# A helical minibinder against an ArsR-type HTH protein from Thermococci

The starting design was a 73-residue minibinder directed at an HTH arsR-type domain-containing protein from Thermococci. No binder described here was made or tested, and all structures and binding effects are computed predictions.

Target sequence: MERRSEIFDAIRAKPGITFRELARELGVGIGDLQYHLWKLEKEGRIFSRRAGRRRYIFPRGLEEDAQRLLIAISTDTRRRILLLLMEGPMGQKELAETLGLSQPTVSYHMSELVRLGIVKAERSGKNVVYTLSYDPETVVRLIREYRPSLWERLADGLIDLLTSVGDEK

Starting design: QSEEARDRILERLKRVFMTFMKLMRELFKDDGGSDDSDEKFSDILSEIKEAFKQYMSEEDLEEFDEAVKEASQ

Structure prediction before any mutation:
């Protein structure tokens, strides 16, 4: 089986997979993966996007909103943040309380989500309130179209939220 | 966490759960009943229900079960 074809198939199956996840899943050396990804990008088959210290890899033609959402749900903490905001707006203190995180840690995650364009920050005096940038109709469409990648990760995030409340920390 | 903080968190999580169930219902009402996703869906829903059932009222549980039933049709 051709290594480059195997790599491309994995990217199509999991849009937004990171470079490290892809190397780990396929058991491919870093240099070998870099070469094949470079070839796939040159061929116009894939596209990559850096956010923070991670490189997210997509098949070409994926809409911007899907890219943003796939990047946003790639980490456990941000998955939980997005699930909370899908219910409604939340302030920094409330997010920190619910997640069991410090306010500076929440601030860091929220600034990255705002930079990504998936969360809006609104200041009211000394308080900041965060909301999702997407309306419910857009969220439903994206999850329907990209169900294996988005739905499963969001469901896992919900399970993690619920089990963290049930256990003593 | 104070008892008051814990209660606020639980109320928020109940609302998050109900919002997620509404999303699930929307996702599956137009799906046409794919057998592959049905089994995976059922397993995940069972895990979610088990994780949350200790915080759910009988009304919440009925709403959850109805949403699952609707999504399975």
């Amino acid at each position: 089986m051709e290594r480059r074809s195997e790599i491309f198939d994995a990217i199509r199956a999991k849009p937004g997979i990171t470079f490290r996840e892809l190397a780990r899943e396929l058991g491919v050396g870093i240099g070998d993966l870099q070469y094949h990804l470079w070839k796939l990008e040159k061929e116009g088959r894939i596209f990559s996007r850096r956010a923070g210290r991670r490189r997210y890899i997509f098949p070409r033609g994926l809409e911007e909103d899907a890219q943003r959402l796939l990047i946003a749900i790639s980490t456990d903490t941000r998955r939980r943040i997005l699930l909370l905001l899908m219910e409604g707006p939340m302030g920094q203190k409330e997010l920190a309380e619910t997640l069991g995180l410090s306010q500076p840690t929440v601030s860091y995650h929220m600034s990255e989500l705002v930079r990504l364009g998936i969360v809006k920050a609104e200041r009211s005096g000394k308080n900041v309130v965060y909301t999702l940038s997407y309306d419910p109709e857009t969220v439903v469409r994206l999850i329907r179209e990209y169900r294996p990648s988005l739905w499963e990760r969001l469901a896992d995030g919900l399970i993690d939220l619920l089990t963290s409340v049930g256990d003593e920390k | 966490q104070s008892e008051e903080a814990r209660d606020r968190i639980l109320e928020r999580l109940k609302r998050v759960f109900m919002t997620f169930m509404k999303l699930m219902r929307e996702l599956f009402k137009d799906d046409g009943g794919s057998d592959d996703s049905d089994e995976k869906f059922s397993d995940i829903l069972s895990e979610i229900k088990e994780a949350f059932k200790q915080y759910m009222s009988e009304e919440d549980l009925e709403e959850f079960d109805e949403a699952v039933k609707e999504a399975s049709q």

The binder lay against a mostly helical surface, using its first two helices. Near the start of helix 1, binder R8, R12 and R15 formed salt bridges with the target's E97, E94 and E87. Nonpolar residues along that helix covered target side chains including L83, L84, L158, L161 and V165, while helix 2 rested on target W151, A155, I159 and L162. Throughout, residues numbered up to 73 belong to the binder and higher numbers to the target.

Each variant was built on the best design so far, called the template, and compared with it.

## R15H

R15, in helix 1, lay against target E87 and formed a salt bridge with it. With R15H, engagement of the target was predicted to be preserved, and the template stayed as it was.

H15 still touched E87 but lost the salt bridge, as expected of a shorter, mostly neutral side chain. Binder R12 gained hydrogen bonds to the target backbone at L84, G88 and P89, which may have offset the loss.

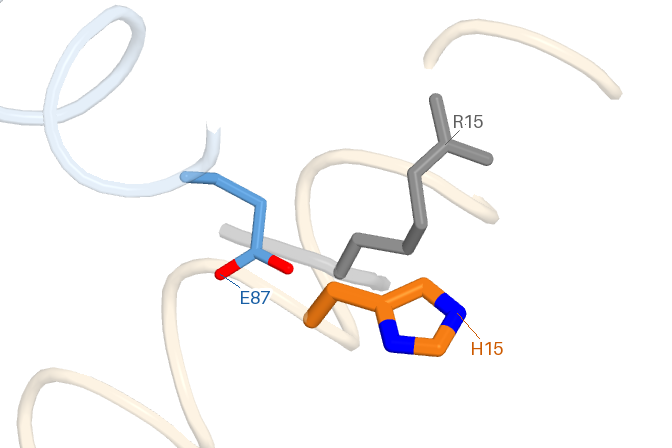
R15H beside target E87, with the old side chain in gray, the new one in orange and target residues in blue. These views use one predicted model apiece and draw its polar contacts as dashes; the discussion ignores those that don't recur across predictions.

## L13H

L13, in helix 1, packed against target L161 and V165. The L13H variant was modelled as a weaker binder than the template and was dropped.

H13 kept those neighbors, reached L162 and formed a hydrogen bond to the L161 backbone. Burying a polar ring among aliphatic side chains probably cost more than that bond repaid.

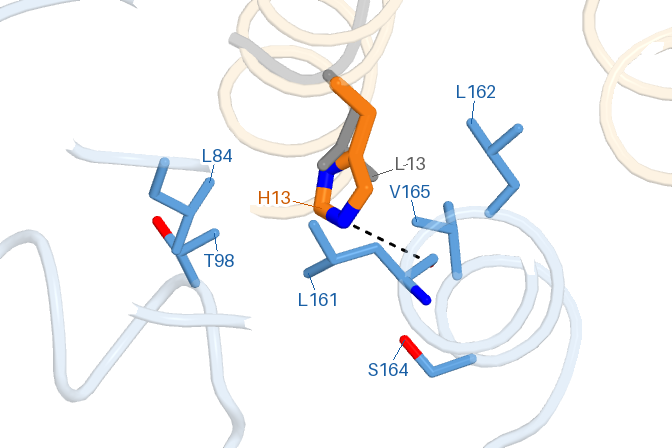
L13H with target L84, T98, L161, L162, S164 and V165.

## L27A, K40M and M56F

L27, late in helix 1, touched target I143 and R144 and made a backbone hydrogen bond with R147. K40, in helix 2, lay against target E152, and the loop residue M56 had no consistent target contact. Of the template and this variant, the better predicted binder was the variant, so all three substitutions were carried forward.

A27 exchanged the leucine's contacts for one with W151, M40 stayed on E152, and F56 still had no regular partner. Elsewhere, binder L13 reached L162 and V16 reached L158, although A51 left L162 and E47 came near the similarly charged D156. A smaller residue at 27 may have let the helices settle differently, but no substitution could be credited individually.

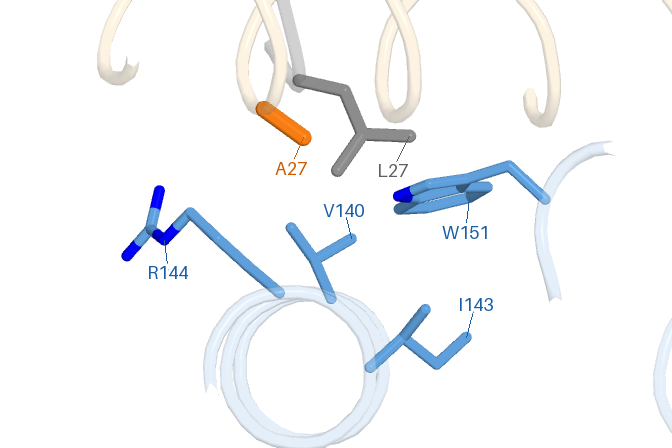
L27A with target V140, I143, R144 and W151.

## L13G, M24L and A51L

In helix 1, L13 contacted target L161 and L162, and M24 contacted W151. A51, in helix 2, touched target I159. The prediction for this variant was greatly impaired binding, and it was discarded.

It could not be placed on the target with confidence, so its contacts were unknown. Glycine removes the side chain and destabilizes helices, making L13G a plausible cause, though the other two substitutions may also have contributed.

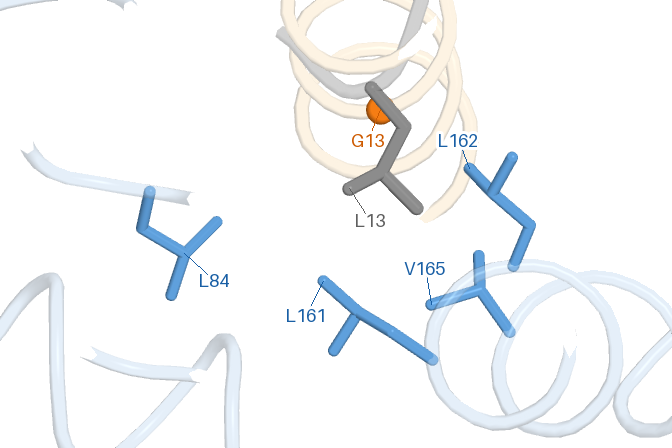
L13G with target L84, L161, L162 and V165.

## D30S

D30, in the loop after helix 1, formed a salt bridge with target R144. With serine here, computed binding held steady, and the template was retained.

S30 only grazed R144, while binder F20 lost contact with L158 and A27 with W151. The salt bridge seemed to contribute little, perhaps because water competes effectively with charge pairs on a flexible loop.

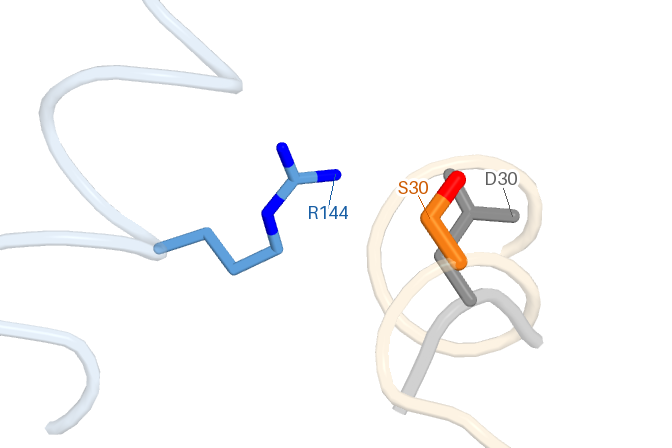
D30S beside target R144.

## F28M

F28, at the end of helix 1, rested on target W151. The target was expected to be engaged about equally well after F28M, which was not adopted.

M28 made only slight contact with the tryptophan. An aromatic ring at this position appeared dispensable, possibly because other binder residues, including M24 and I44, also covered W151.

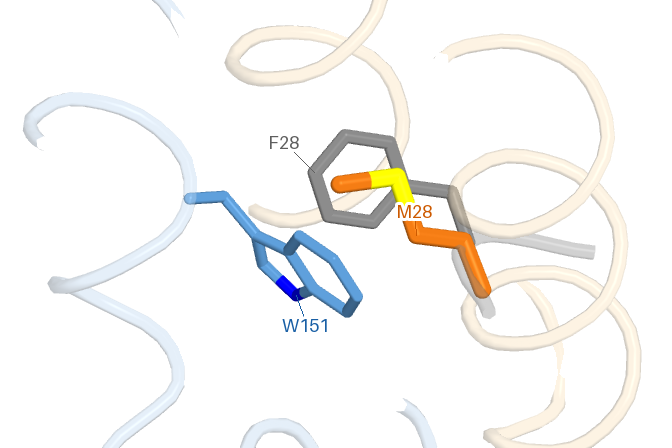
F28M beside target W151.

## R12I

R12, in helix 1, formed salt bridges with target E87 and E94, hydrogen-bonded to the P89 backbone and lay against M90. The R12I variant was predicted to bind as effectively as the template, which remained in place.

I12 touched only E94, and binder V16 and F20 both lost contact with L158. The contacts did not explain why so much could be given up at no apparent cost.

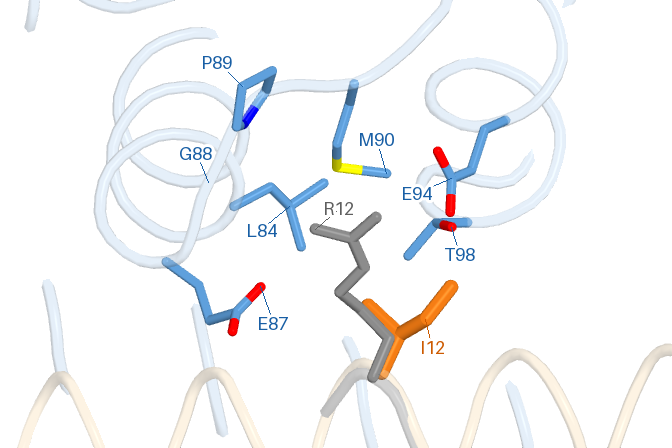
R12I with target L84, E87, G88, P89, M90, E94 and T98.

## I9S

I9, early in helix 1, packed against target E97, T98 and V165. Between the template and the I9S variant, the prediction favored the variant, which became the new template.

S9 formed a hydrogen bond with T98 and stayed in contact with V165. Binder R6 gained packing and a hydrogen bond at the G166 backbone, and R12 a hydrogen bond to the L84 backbone, while E47 left I159. A small hydroxyl side chain probably suited this partly polar spot and allowed the start of the helix to approach more closely.

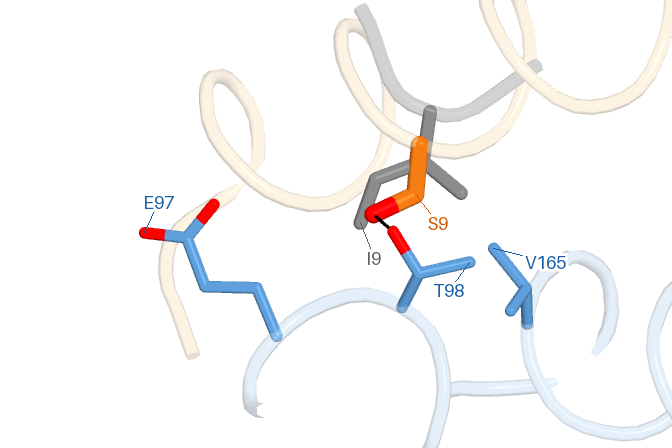
I9S with target E97, T98 and V165.

## T19N

T19, midway along helix 1, lay against target E87. Modelling of T19N indicated severely impaired binding, so threonine was kept.

N19 still touched E87 and added a hydrogen bond to the M86 backbone. Further along, binder M24 gained contact with I143, and E26 with V140 and R144. At the start of the helix, however, R6 lost its hydrogen bond to V165 and its packing on G166, and S9 lost its bond to T98. The asparagine may have tilted the helix toward the new contacts at the expense of more valuable ones.

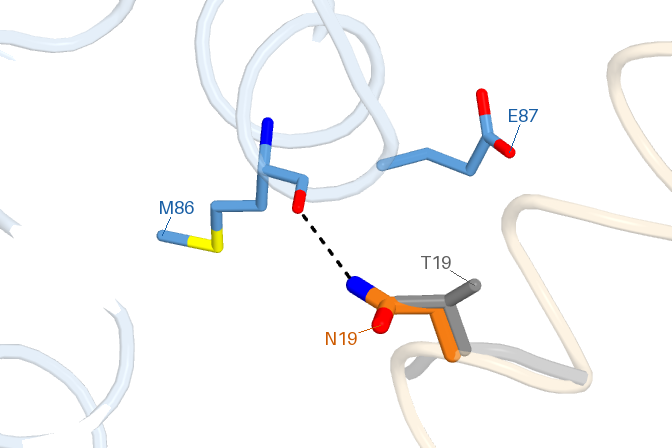
T19N with target M86 and E87.

## D30S on the I9S template

In this template too, the loop residue D30 formed a salt bridge with target R144. Predicted binding was level with the template after D30S, and the substitution was not carried forward.

S30 again hardly reached R144, this time with no contacts changing elsewhere. This supported the inference that the charge pair was optional.

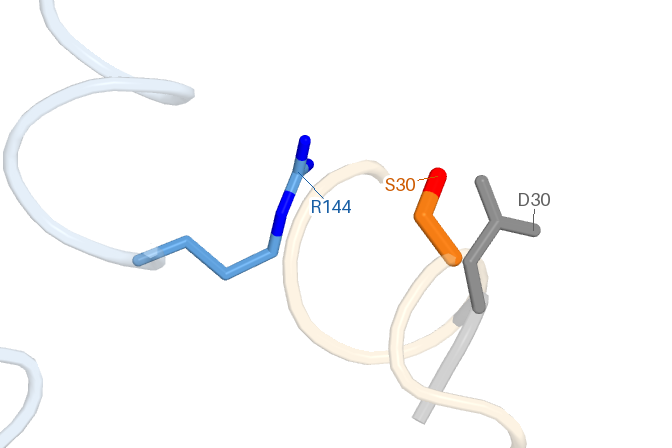
D30S on the I9S template, beside target R144.

## Y55V

Y55, at the end of helix 2, packed against target L162, T163 and G166 and hydrogen-bonded to D167. Y55V was predicted to impair engagement of the target and was rejected.

V55 touched only L162. Binder R12 lost its bond to the L84 backbone, D31 replaced D30 as the partner of R144, and A27 gained a backbone hydrogen bond with that arginine. Valine was probably too short to cover the same surface, and it had no hydroxyl to offer D167.

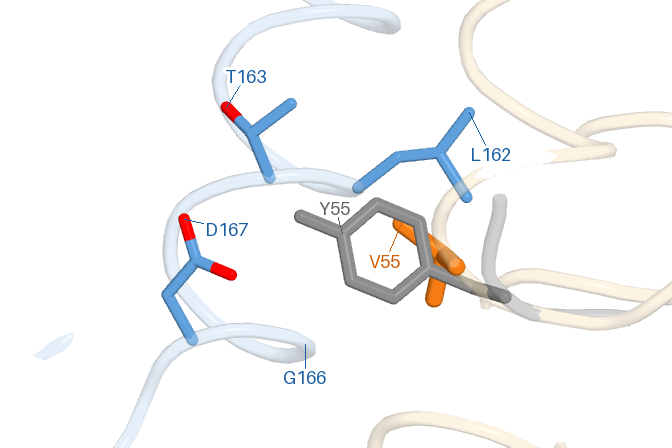
Y55V with target L162, T163, G166 and D167.

## L10V

L10, in helix 1, packed against target V165. The L10V variant was computed to be a far weaker binder, and the template kept its leucine.

V10 scarcely touched V165. Binder R6 lost its hold on G166 and R12 its bond to L84, despite new helix 2 contacts from E47 to I159 and from I48 to L158. Valine is shorter than leucine and less favorable in helices, so it may have both loosened the packing and unsettled the neighboring turns.

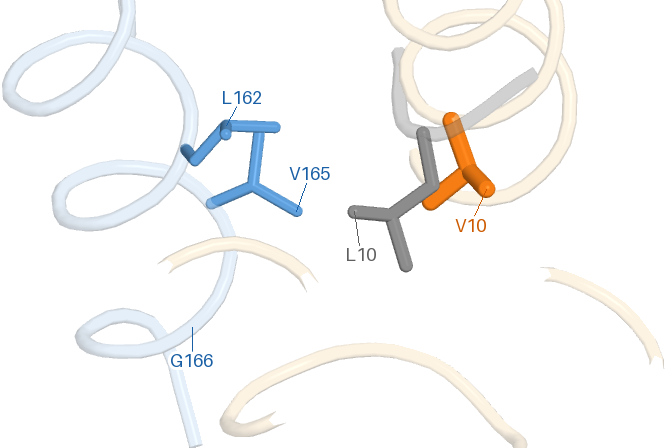
L10V with target L162, V165 and G166.

## D30Y

D30 was still paired with target R144 through its salt bridge. Neither the template nor the D30Y variant emerged as the better predicted binder, so aspartate remained.

Y30 lay against R144, replacing the charge pair with packing. Acidic, small polar and aromatic residues had all fared alike here, suggesting that this loop position mattered little to the interface.

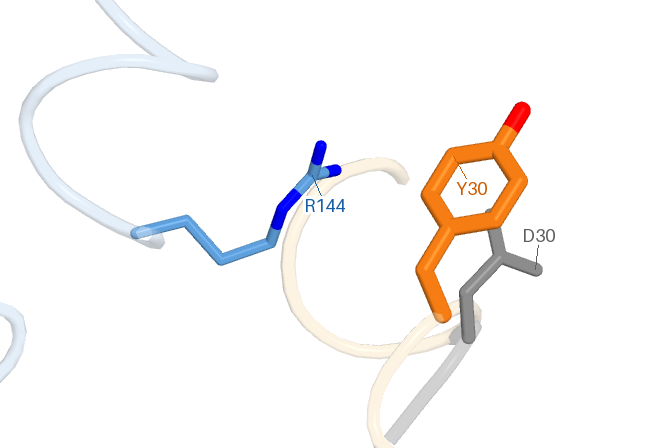
D30Y beside target R144.

## A5K, S9V and L10A

Early in helix 1, A5 grazed target E97, S9 hydrogen-bonded to T98 and touched V165, and L10 packed against V165. The model gave much poorer binding for this combination, which was set aside.

K5 lay against E97 without forming a salt bridge. V9 touched E97, T98 and V165 but could not make the serine's hydrogen bond, and A10 barely reached V165. Binder R6 again let go of G166 and R12 of L84, while I48 gained L158. The resemblance to L10V suggested that shortening position 10 contributed, although reversing the polarity at 9 could also have mattered.

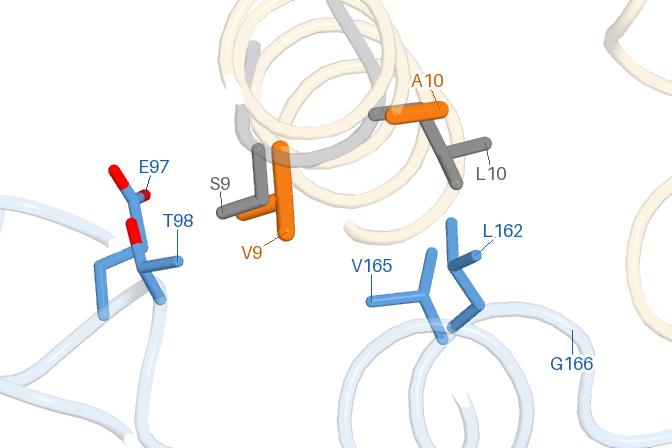
S9V and L10A with target E97, T98, L162, V165 and G166.

## A5D, R6K and L10F

In the same stretch, A5 lightly touched target E97, R6 hydrogen-bonded to the V165 and G166 backbone, and L10 rested on V165. Predicted binding deteriorated sharply with these substitutions, and none was kept.

D5 placed a negative charge beside E97, and K6 only brushed V165 and E168. F10 touched L162, V165 and G166, but binder S9 left V165 and R12 lost its backbone bonds to L84 and G88. Binder E47 regained I159. Charge repulsion, loss of arginine's hydrogen bonds and crowding by the ring were all possible causes and could not be separated.

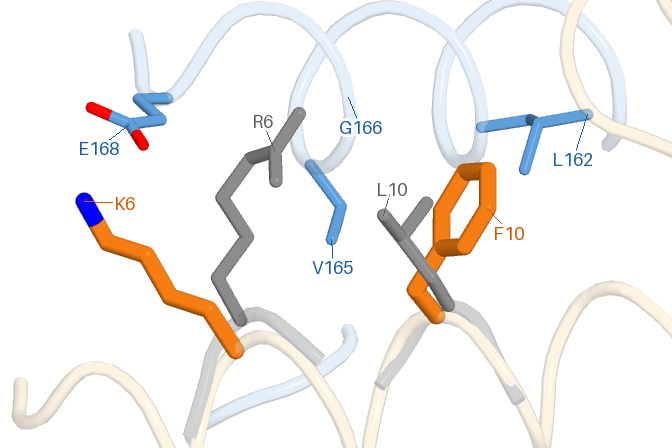
L10F and R6K with target L162, V165, G166 and E168.

## F20I, I44F and E47F

F20, in helix 1, sat among target L83, W151, L154, A155 and L158. In helix 2, I44 touched target W151 and E152, and E47 lay near the similarly charged D156. Together, these substitutions were expected to impair engagement greatly, and the template was unchanged.

I20 reached only L83 and M86, whereas F44 contacted W151 and A155, and F47 contacted I159. Binder E26, A27 and F28 gained contacts with V140, I143 and R147 respectively, but R6 lost its hold on V165 and G166. Vacating the site filled by F20 may have outweighed removal of the repulsion at 47, though neither change was tried alone.

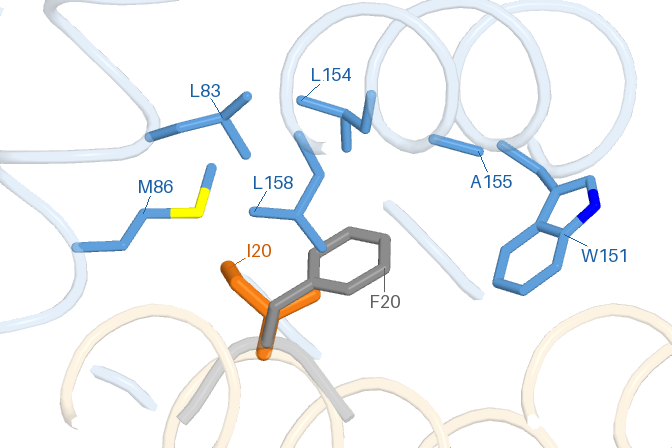
F20I with target L83, M86, W151, L154, A155 and L158.

## The final design

The best design overall carried I9S, L27A, K40M and M56F. It was predicted to bind far better than the starting design, with a confidently modelled interface. In this complex, binder F56 did reach target L162, which F17 also touched.

Final design: QSEEARDRSLERLKRVFMTFMKLMREAFKDDGGSDDSDEMFSDILSEIKEAFKQYFSEEDLEEFDEAVKEASQ

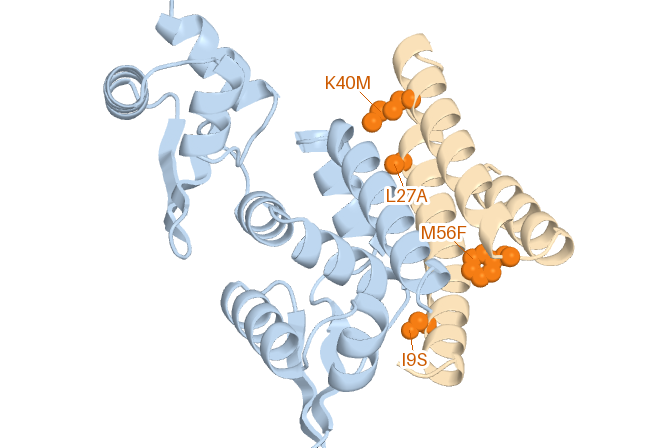
The whole final complex, with the target in pale blue, the binder in pale orange and the side chains that differ from the start as orange spheres.

## What the target wants from a binder

The predictions favored a close fit between the start of helix 1 and the target surface around T98, L161, L162 and V165. That meant a small hydrogen-bonding serine at binder position 9 and leucines at 10 and 13. Arginine at 6 bonded to the target backbone, and its contacts were eroded in every much weaker variant of the I9S template, although it was never substituted alone.

The models also favored threonine over asparagine at 19, and a long, hydroxyl-bearing aromatic residue at 55 to span target L162 to D167. Support for phenylalanine at 20, and for A27, M40 and F56, came only from combined substitutions. Positions 12, 15, 28 and 30 tolerated the replacements tried, so their salt bridges and ring contact appeared optional individually.

The predictions argued against shortening the side chains at 10 or 55 and against a polar ring at 13. Less certainly, they disfavored glycine at 13, a bulky ring at 10, a smaller residue at 20 and an acid beside target E97. An added hydrogen bond was no guarantee of better predicted binding when it came with buried polarity or lost contacts at the start of helix 1.